# Side-chain recognition between a minibinder and ribonuclease VapC

An arginine projects from a helix of ribonuclease VapC, from Actinomycetes, offering a partner a positive charge, hydrogen-bond donors and a hydrocarbon stem to lie against. The 87-residue minibinder examined here engages all of these, along with the neighbouring nonpolar surface.

Target sequence: MIYLDSSALVKLIHPELETRALRSWLAARPGLSVSSALGMLEVTRALRRSDPAALPRVPGVLARVTLVPIDEPVIAAAAALSDPLLRSLGALHLATALRLGAPSLVFVSYDKRLSVAAAQERLNVAVPV

Starting binder sequence: SLSPEELEAIDRRVEEEKERMKEEVRRNTGDPEGAERFARALIEAHRAARSGDREAYDRALKEVLYYADAGDIDLDDVIRVILLGFQ

Structure prediction before any mutation:
């Protein structure tokens, strides 16, 4: 199981230096790709500002990703994370990943603070480059 | 557990952030009624999340996210208000 935060999702849709490395890394690891339902809105808003021409690709790319609802248990879990440097959106992604409970879950993020926080929670972290 | 003083400080901060984001929605959309709907939905989502009212939370969250997107609100600020007081 692979968790992709919004930074990783954007790279799958908007070509960046890391996009090829990320796609190759995912192709070598068949399994369920997961994110938060908030990730669709975050990606849509980011592309609306930076690459509107990529917006038509969002549904096709995200169709391959299972989106976890933002429910009360996820919010409560995000609130319980103690790292004062973790932004609320980062806390939501991390809590969503932790609640999946998959022992082999790999957390993929290009956000430095979120990657450090995920490793502190003992998740396997990848930043394919 | 939170002291009464800590709870009051949280309520004050929630109110302040709600008013700031409401004005931002109003300014960016030109829709004062939509800004009011956003503000009420934000408070409802916060309260429903704390009380465990799942159906009220789901309804309120949908409305919050709609107006937050329309008003170009920073989604981190929205989630932060919903998370306030869970500790």
């Amino acid at each position: 199981m692979i968790y992709l935060d919004s930074s990783a999702l954007v790279k799958l849709i908007h070509p960046e230096l890391e996009t090829r490395a990320l796609r190759s890394w995912l192709a070598a690891r068949p399994g369920l790709s997961v994110s938060s339902a908030l990730g669709m809105l975050e990606v849509t808003r980011a592309l609306r500002r930076s690459d509107p021409a990529a917006l038509p690709r969002v549904p096709g790319v995200l169709a391959r990703v299972t989106l976890v609802p933002i429910d009360e248990p996820v919010i409560a879990a995000a609130a319980a994370l103690s790292d004062p440097l973790l932004r609320s959106l980062g806390a939501l992604h991390l809590a969503t990943a932790l609640r999946l409970g998959a022992p082999s879950l790999v957390f993929v993020s290009y956000d430095k603070r979120l990657s450090v926080a995920a490793a502190q929670e003992r998740l396997n972290v990848a930043v394919p480059v | 557990s939170l002291s009464p003083e800590e709870l009051e400080a949280i309520d004050r901060r929630v109110e302040e952030e709600k008013e700031r984001m409401k004005e931002e929605v109003r300014r960016n959309t030109g829709d004062p009624e939509g800004a009011e709907r956003f503000a009420r939905a934000l408070i409802e989502a916060h309260r429903a999340a704390r009380s465990g009212d799942r159906e009220a939370y789901d309804r309120a969250l949908k409305e919050v996210l709609y107006y937050a997107d329309a008003g170009d609100i920073d989604l981190d600020d929205v989630i932060r208000v919903i998370l306030l007081g869970f500790q």

All structures and changes in binding described here are computed predictions, and none has been measured.

In the starting model, the binder uses helices 3 and 4 and the loop between them. Its D69, D72, D74 and D76 face a basic patch formed by target R45, the arginine in question, with R48, R49 and R87. Binder L75 rests on target L41, R45 and L89, while binder Y57, I82, L83 and F86 gather around target I75. Each variant is compared with the parent sequence, meaning the best design up to that point.

## L83->N

With L83->N, the design is expected to be a much weaker binder. In the parent sequence, this helix 4 leucine covers target I75, A78, A79 and S88, whereas the variant cannot be placed reliably on the target. Asparagine is similar in size but polar, and this mostly nonpolar patch probably offers little to replace the water its amide would lose on burial.

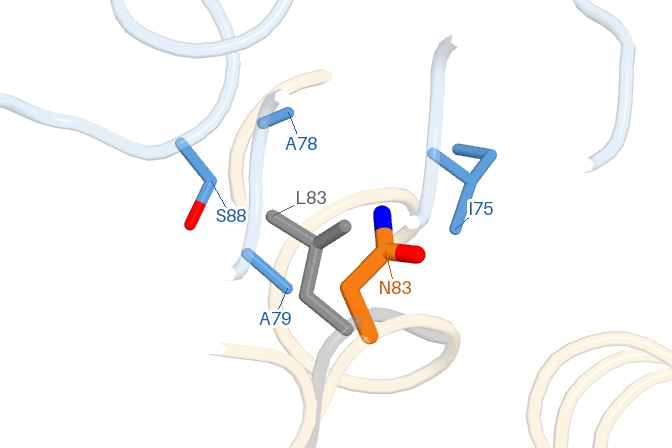
L83->N laid onto the parent pose near target I75, A78, A79 and S88, with the old side chain gray, the new one orange and target residues blue. The close-ups each come from a single predicted structure, whose polar contacts are dashed; some don't hold up in repeat predictions, and the text doesn't count them.

## D69->E + L75->I

The predicted effect of D69->E + L75->I is strongly negative. Binder D69, on helix 3, forms salt bridges with target R45 and R48, and binder L75, on helix 4, fits against target L41, R45 and L89. No dependable bound structure emerges for the variant. A longer acid could misplace the charge, and isoleucine's earlier branch could spoil the packing, but their effects cannot be separated here.

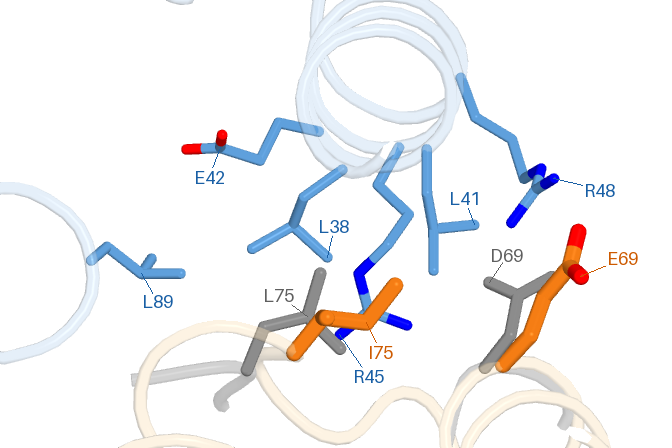
D69->E + L75->I superimposed on the parent pose, beside target L41, R45, R48 and L89.

## D74->E

D74->E is expected to give a far weaker binder. The original loop aspartate pairs with target R87, and the glutamate variant has no well-defined placement. Since the charge is retained, the extra methylene may disturb the pairing or the shape of the loop, although the contacts alone do not explain so large a loss.

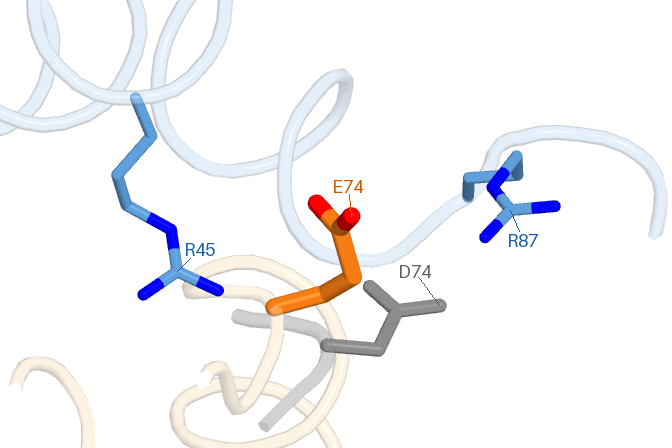
D74->E laid onto the parent pose, with target R45 and R87.

## G52->N + F86->W

Together, G52->N + F86->W have a negative predicted effect. Binder G52 sits in a loop and only grazes target E72, while F86 on helix 4 lies across target I75, A76 and A79. How the variant docks is uncertain. Tryptophan may be too bulky for this surface, or the loop may need the backbone freedom of glycine.

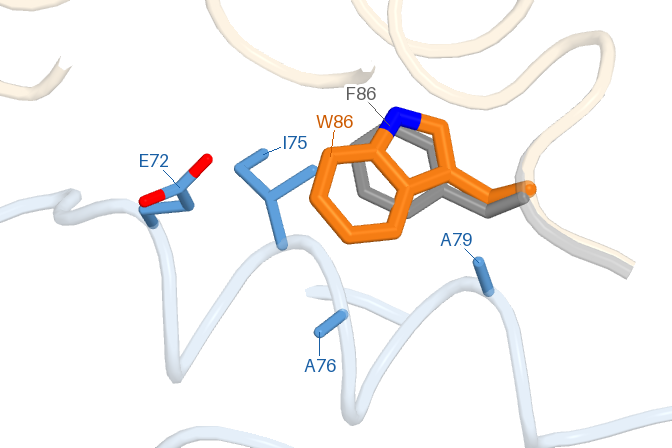
F86->W beside target E72, I75, A76 and A79.

## D76->V

A much weaker binder is expected from D76->V. Near the start of helix 4, the aspartate lies against target R87, S88 and L89, pairing with the arginine and hydrogen bonding to the backbone of S88 and L89. Valine's side chain has neither a charge nor a hydrogen-bond acceptor, which plausibly explains why no convincing complex is obtained.

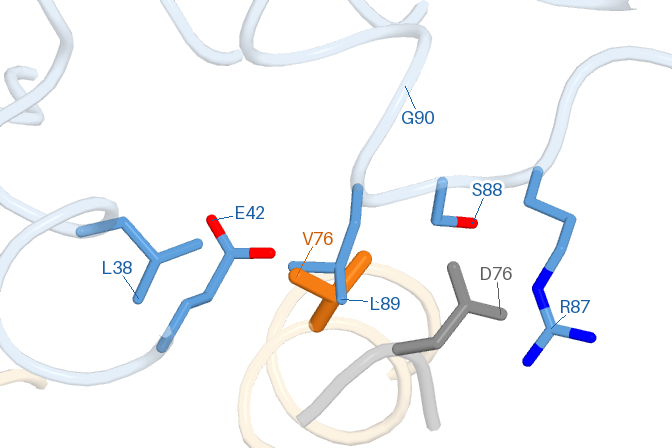
D76->V overlaid on the parent pose, near target R87, S88, L89 and G90.

## Q87->N

For Q87->N, the predicted effect is essentially neutral, and the parent sequence is kept. The binder's terminal glutamine hydrogen bonds to the backbone of target A79, while the shorter asparagine makes no lasting contact. A bond at a mobile chain end, in competition with water, is probably worth little.

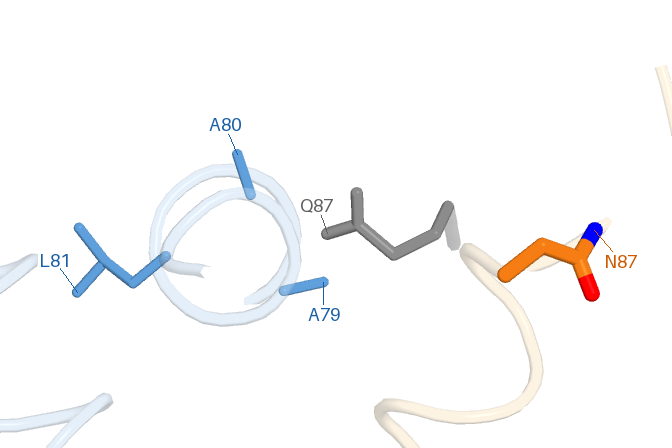
Q87->N near target A79, A80 and L81.

## L75->V

L75->V has a large negative predicted effect. The leucine reaches target L41, L89 and R45, but with valine the binding mode is unresolved. Valine is shorter and branches next to the backbone, so it probably falls short of these surfaces despite being hydrophobic.

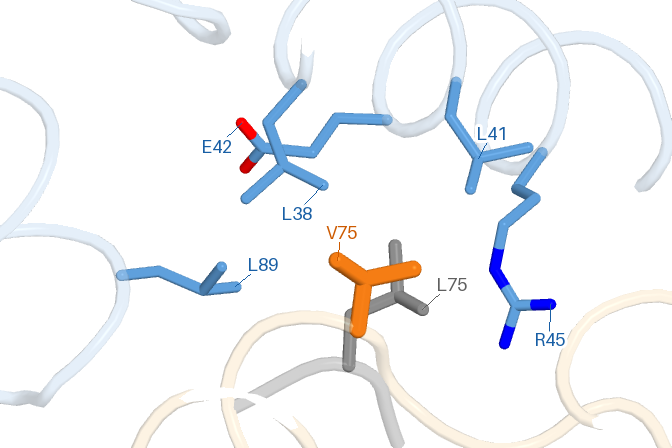
L75->V set onto the parent pose, among target L38, L41, R45 and L89.

## L75->A

The L75->A variant is expected to be a far weaker binder. It removes most of the side chain that meets target L41, R45 and L89, and no reliable arrangement takes its place. Alanine suits helices well, so lost packing is a likelier common explanation for the valine and alanine results than a destabilized helix.

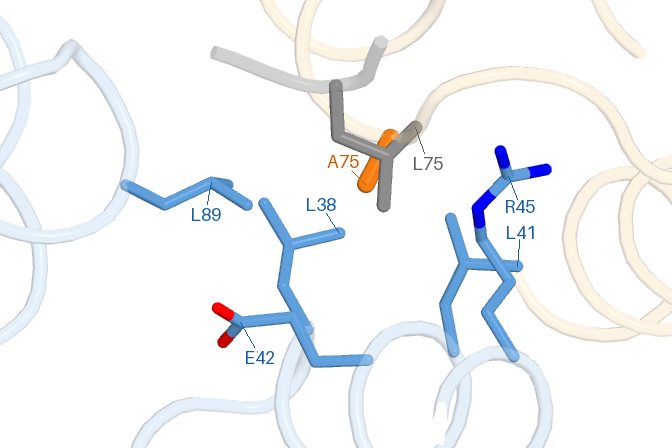
L75->A with target L38, L41, R45 and L89.

## R80->D

The predicted effect of R80->D is strongly positive, and this variant becomes the parent sequence. The helix 4 arginine hardly reaches target S88, whereas aspartate hydrogen bonds to it. Reversing the charge may also suit the neighbourhood of target R87.

Elsewhere, binder Y57 gains contact with target E72. Packing is lost between binder D76 and target S88, binder I79 and target L38, and binder I82 and target I75. A favorable mutation therefore need not preserve every existing contact.

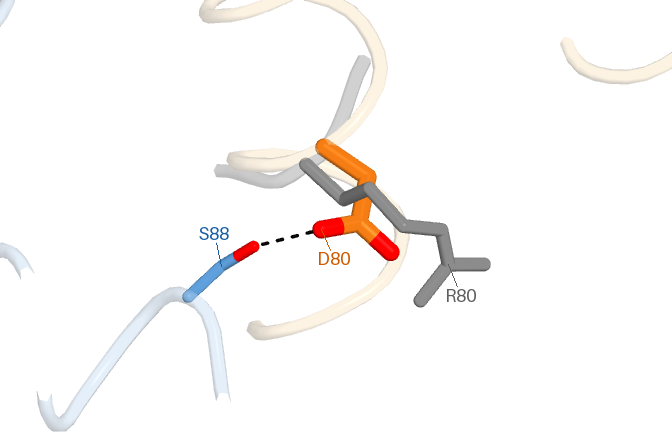
R80->D next to target S88.

## I73->D

Introducing I73->D is expected to make a much weaker binder. This loop isoleucine hydrogen bonds to target R45 through its backbone, and the variant yields no trustworthy docking. Aspartate could in principle make the same bond, so that contact does not explain the result. Another acid between binder D72 and D74 may unsettle the loop.

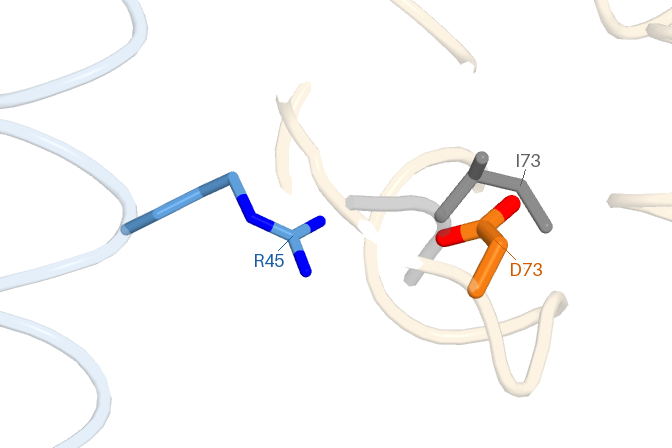
I73->D next to target R45.

## L61->I + I73->Y

For L61->I + I73->Y, the predicted effect is sharply negative. In the parent sequence, L61 on helix 3 touches target I70, and the backbone of binder I73 engages target R45. The variant's contacts cannot be assigned with confidence. Altered branching may fit target I70 poorly, or the aromatic ring may crowd the binder loop.

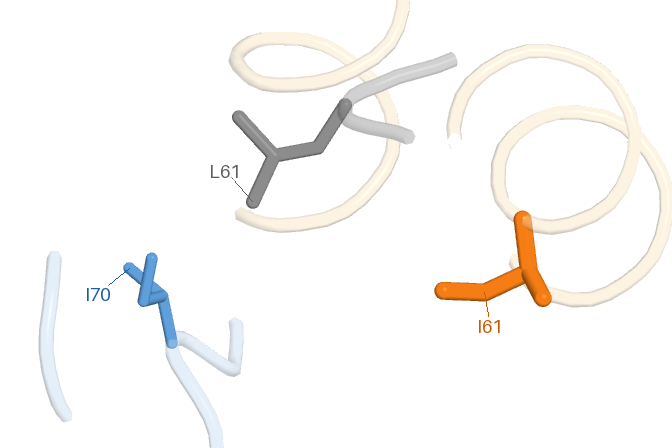
L61->I laid onto the parent pose, beside target I70.

## L65->V + D69->E

The pair L65->V + D69->E is expected to produce a far weaker binder. Both positions lie on helix 3, where L65 meets target L38 and L41, and D69 touches target L41 while bridging to R45 and R48. The variant finds no clear position on the target. Glutamate at binder position 69 has now appeared in two unfavorable variants, which casts suspicion on it, but each also alters an interface leucine.

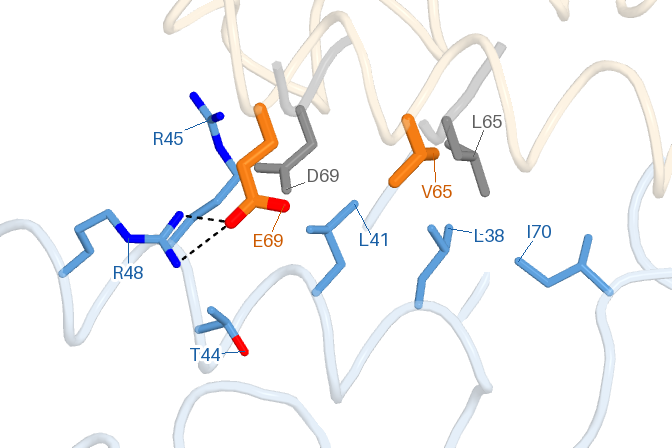
L65->V + D69->E facing target L38, L41, R45 and R48.

## D69->L + L75->H

A large negative effect is predicted for D69->L + L75->H. The mutations remove the binder's charge opposite target R45 and R48 and put a polar ring where leucine meets target L41 and L89. Either mismatch could account for the absence of a credible complex.

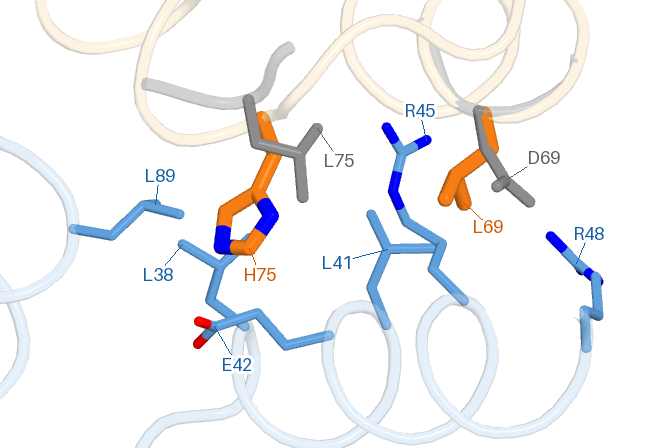
D69->L + L75->H superimposed on the parent pose, with target L41, R45, R48 and L89.

## Y57->F

With Y57->F, the design is expected to be a stronger binder, and the mutation joins R80->D in the parent sequence. On helix 3, tyrosine contacts target D71, E72 and I75, and phenylalanine keeps E72 and I75. Neighbouring binder D58 now lies against target D71 and hydrogen bonds to the backbone of E72. Removing the hydroxyl may let this part of the helix settle more favorably while preserving the ring's packing.

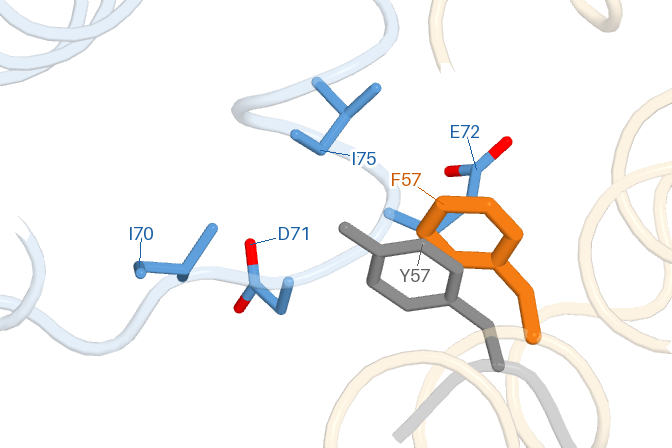
Y57->F beside target I70, D71, E72 and I75.

## I73->L + D76->E

I73->L + D76->E has a positive predicted effect, and both mutations are carried forward. Binder L73 maintains the backbone hydrogen bond to target R45. Binder E76 keeps the bonds to the backbone of target S88 and L89, and adds packing against S88 and hydrogen bonds to it through both side chain and backbone.

The salt bridge from binder position 76 to target R87 disappears, as does the one from binder D72 to target R45. A closer fit around S88 may outweigh those losses, but leucine may also help the loop, and neither mutation is tested alone.

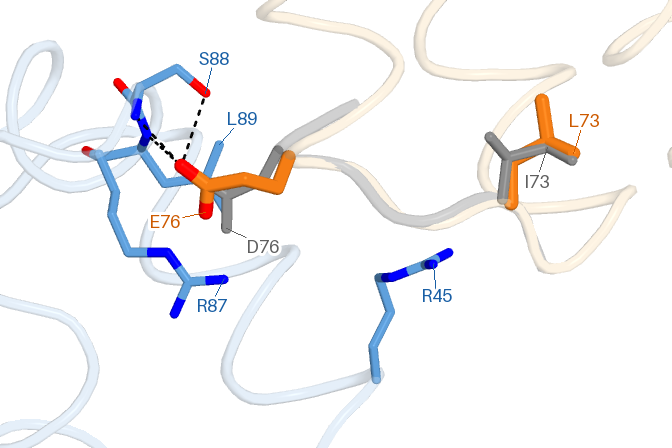
I73->L + D76->E with target R45, R87, S88 and L89.

## F57->I

F57->I is expected to yield a weaker binder, so phenylalanine stays. The ring touches target E72 and I75, while isoleucine retains only E72, and binder E76 also loses its packing against target S88. The smaller, branched side chain apparently cannot span the same surface.

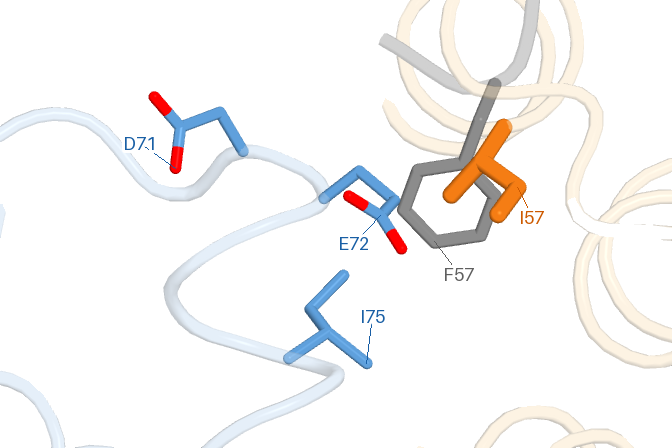
F57->I near target D71, E72 and I75.

## Y57->F + I73->L + D76->E + R80->D

The best design of the series carries these four mutations. It is expected to be a much stronger binder than the starting design, and its interface is modelled with confidence.

Final binder sequence: SLSPEELEAIDRRVEEEKERMKEEVRRNTGDPEGAERFARALIEAHRAARSGDREAFDRALKEVLYYADAGDLDLEDVIDVILLGFQ

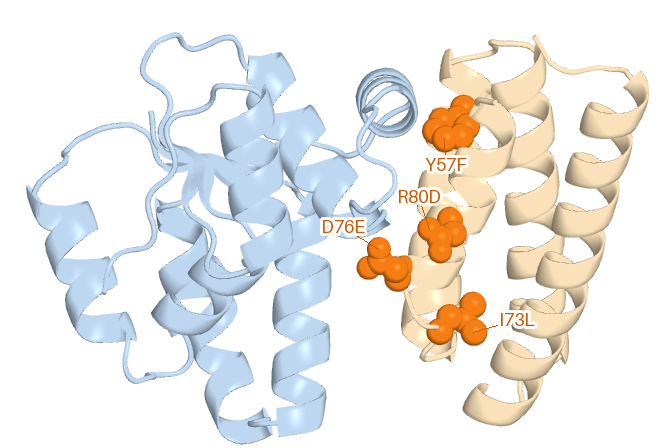
The whole final complex, with the target pale blue, the binder pale orange and side chains that differ from the start shown as orange spheres.

## What VapC asks of a binder

The predictions favor well-placed acids along the target's basic and polar surface. Binder D69 pairs with target R45 and R48, binder D72 pairs with target R49, and binder E76 and D80 hydrogen bond around target S88. Aspartate at binder position 80 has the clearest individual support, while E76 is supported together with L73. Aspartate is also preferred to glutamate at binder position 74, although its salt bridge is absent from the final model.

Beside these acids, the predictions favor nonpolar side chains with enough reach: binder L75 against target L41, R45 and L89, binder L83 over target A79, and binder F57 against target I75. Binder L61, L65, D69 and F86 are reasonable to retain, though they are changed only in paired mutations.

The changes to avoid in the binder, on this computed evidence, are shortening L75, putting a polar amide at 83, trading the ring at 57 for isoleucine, replacing the acid at 76 with valine, and adding an acid at 73. Negative charge appears to help where a side chain can reach a suitable partner, and merely lying near a target arginine is not enough.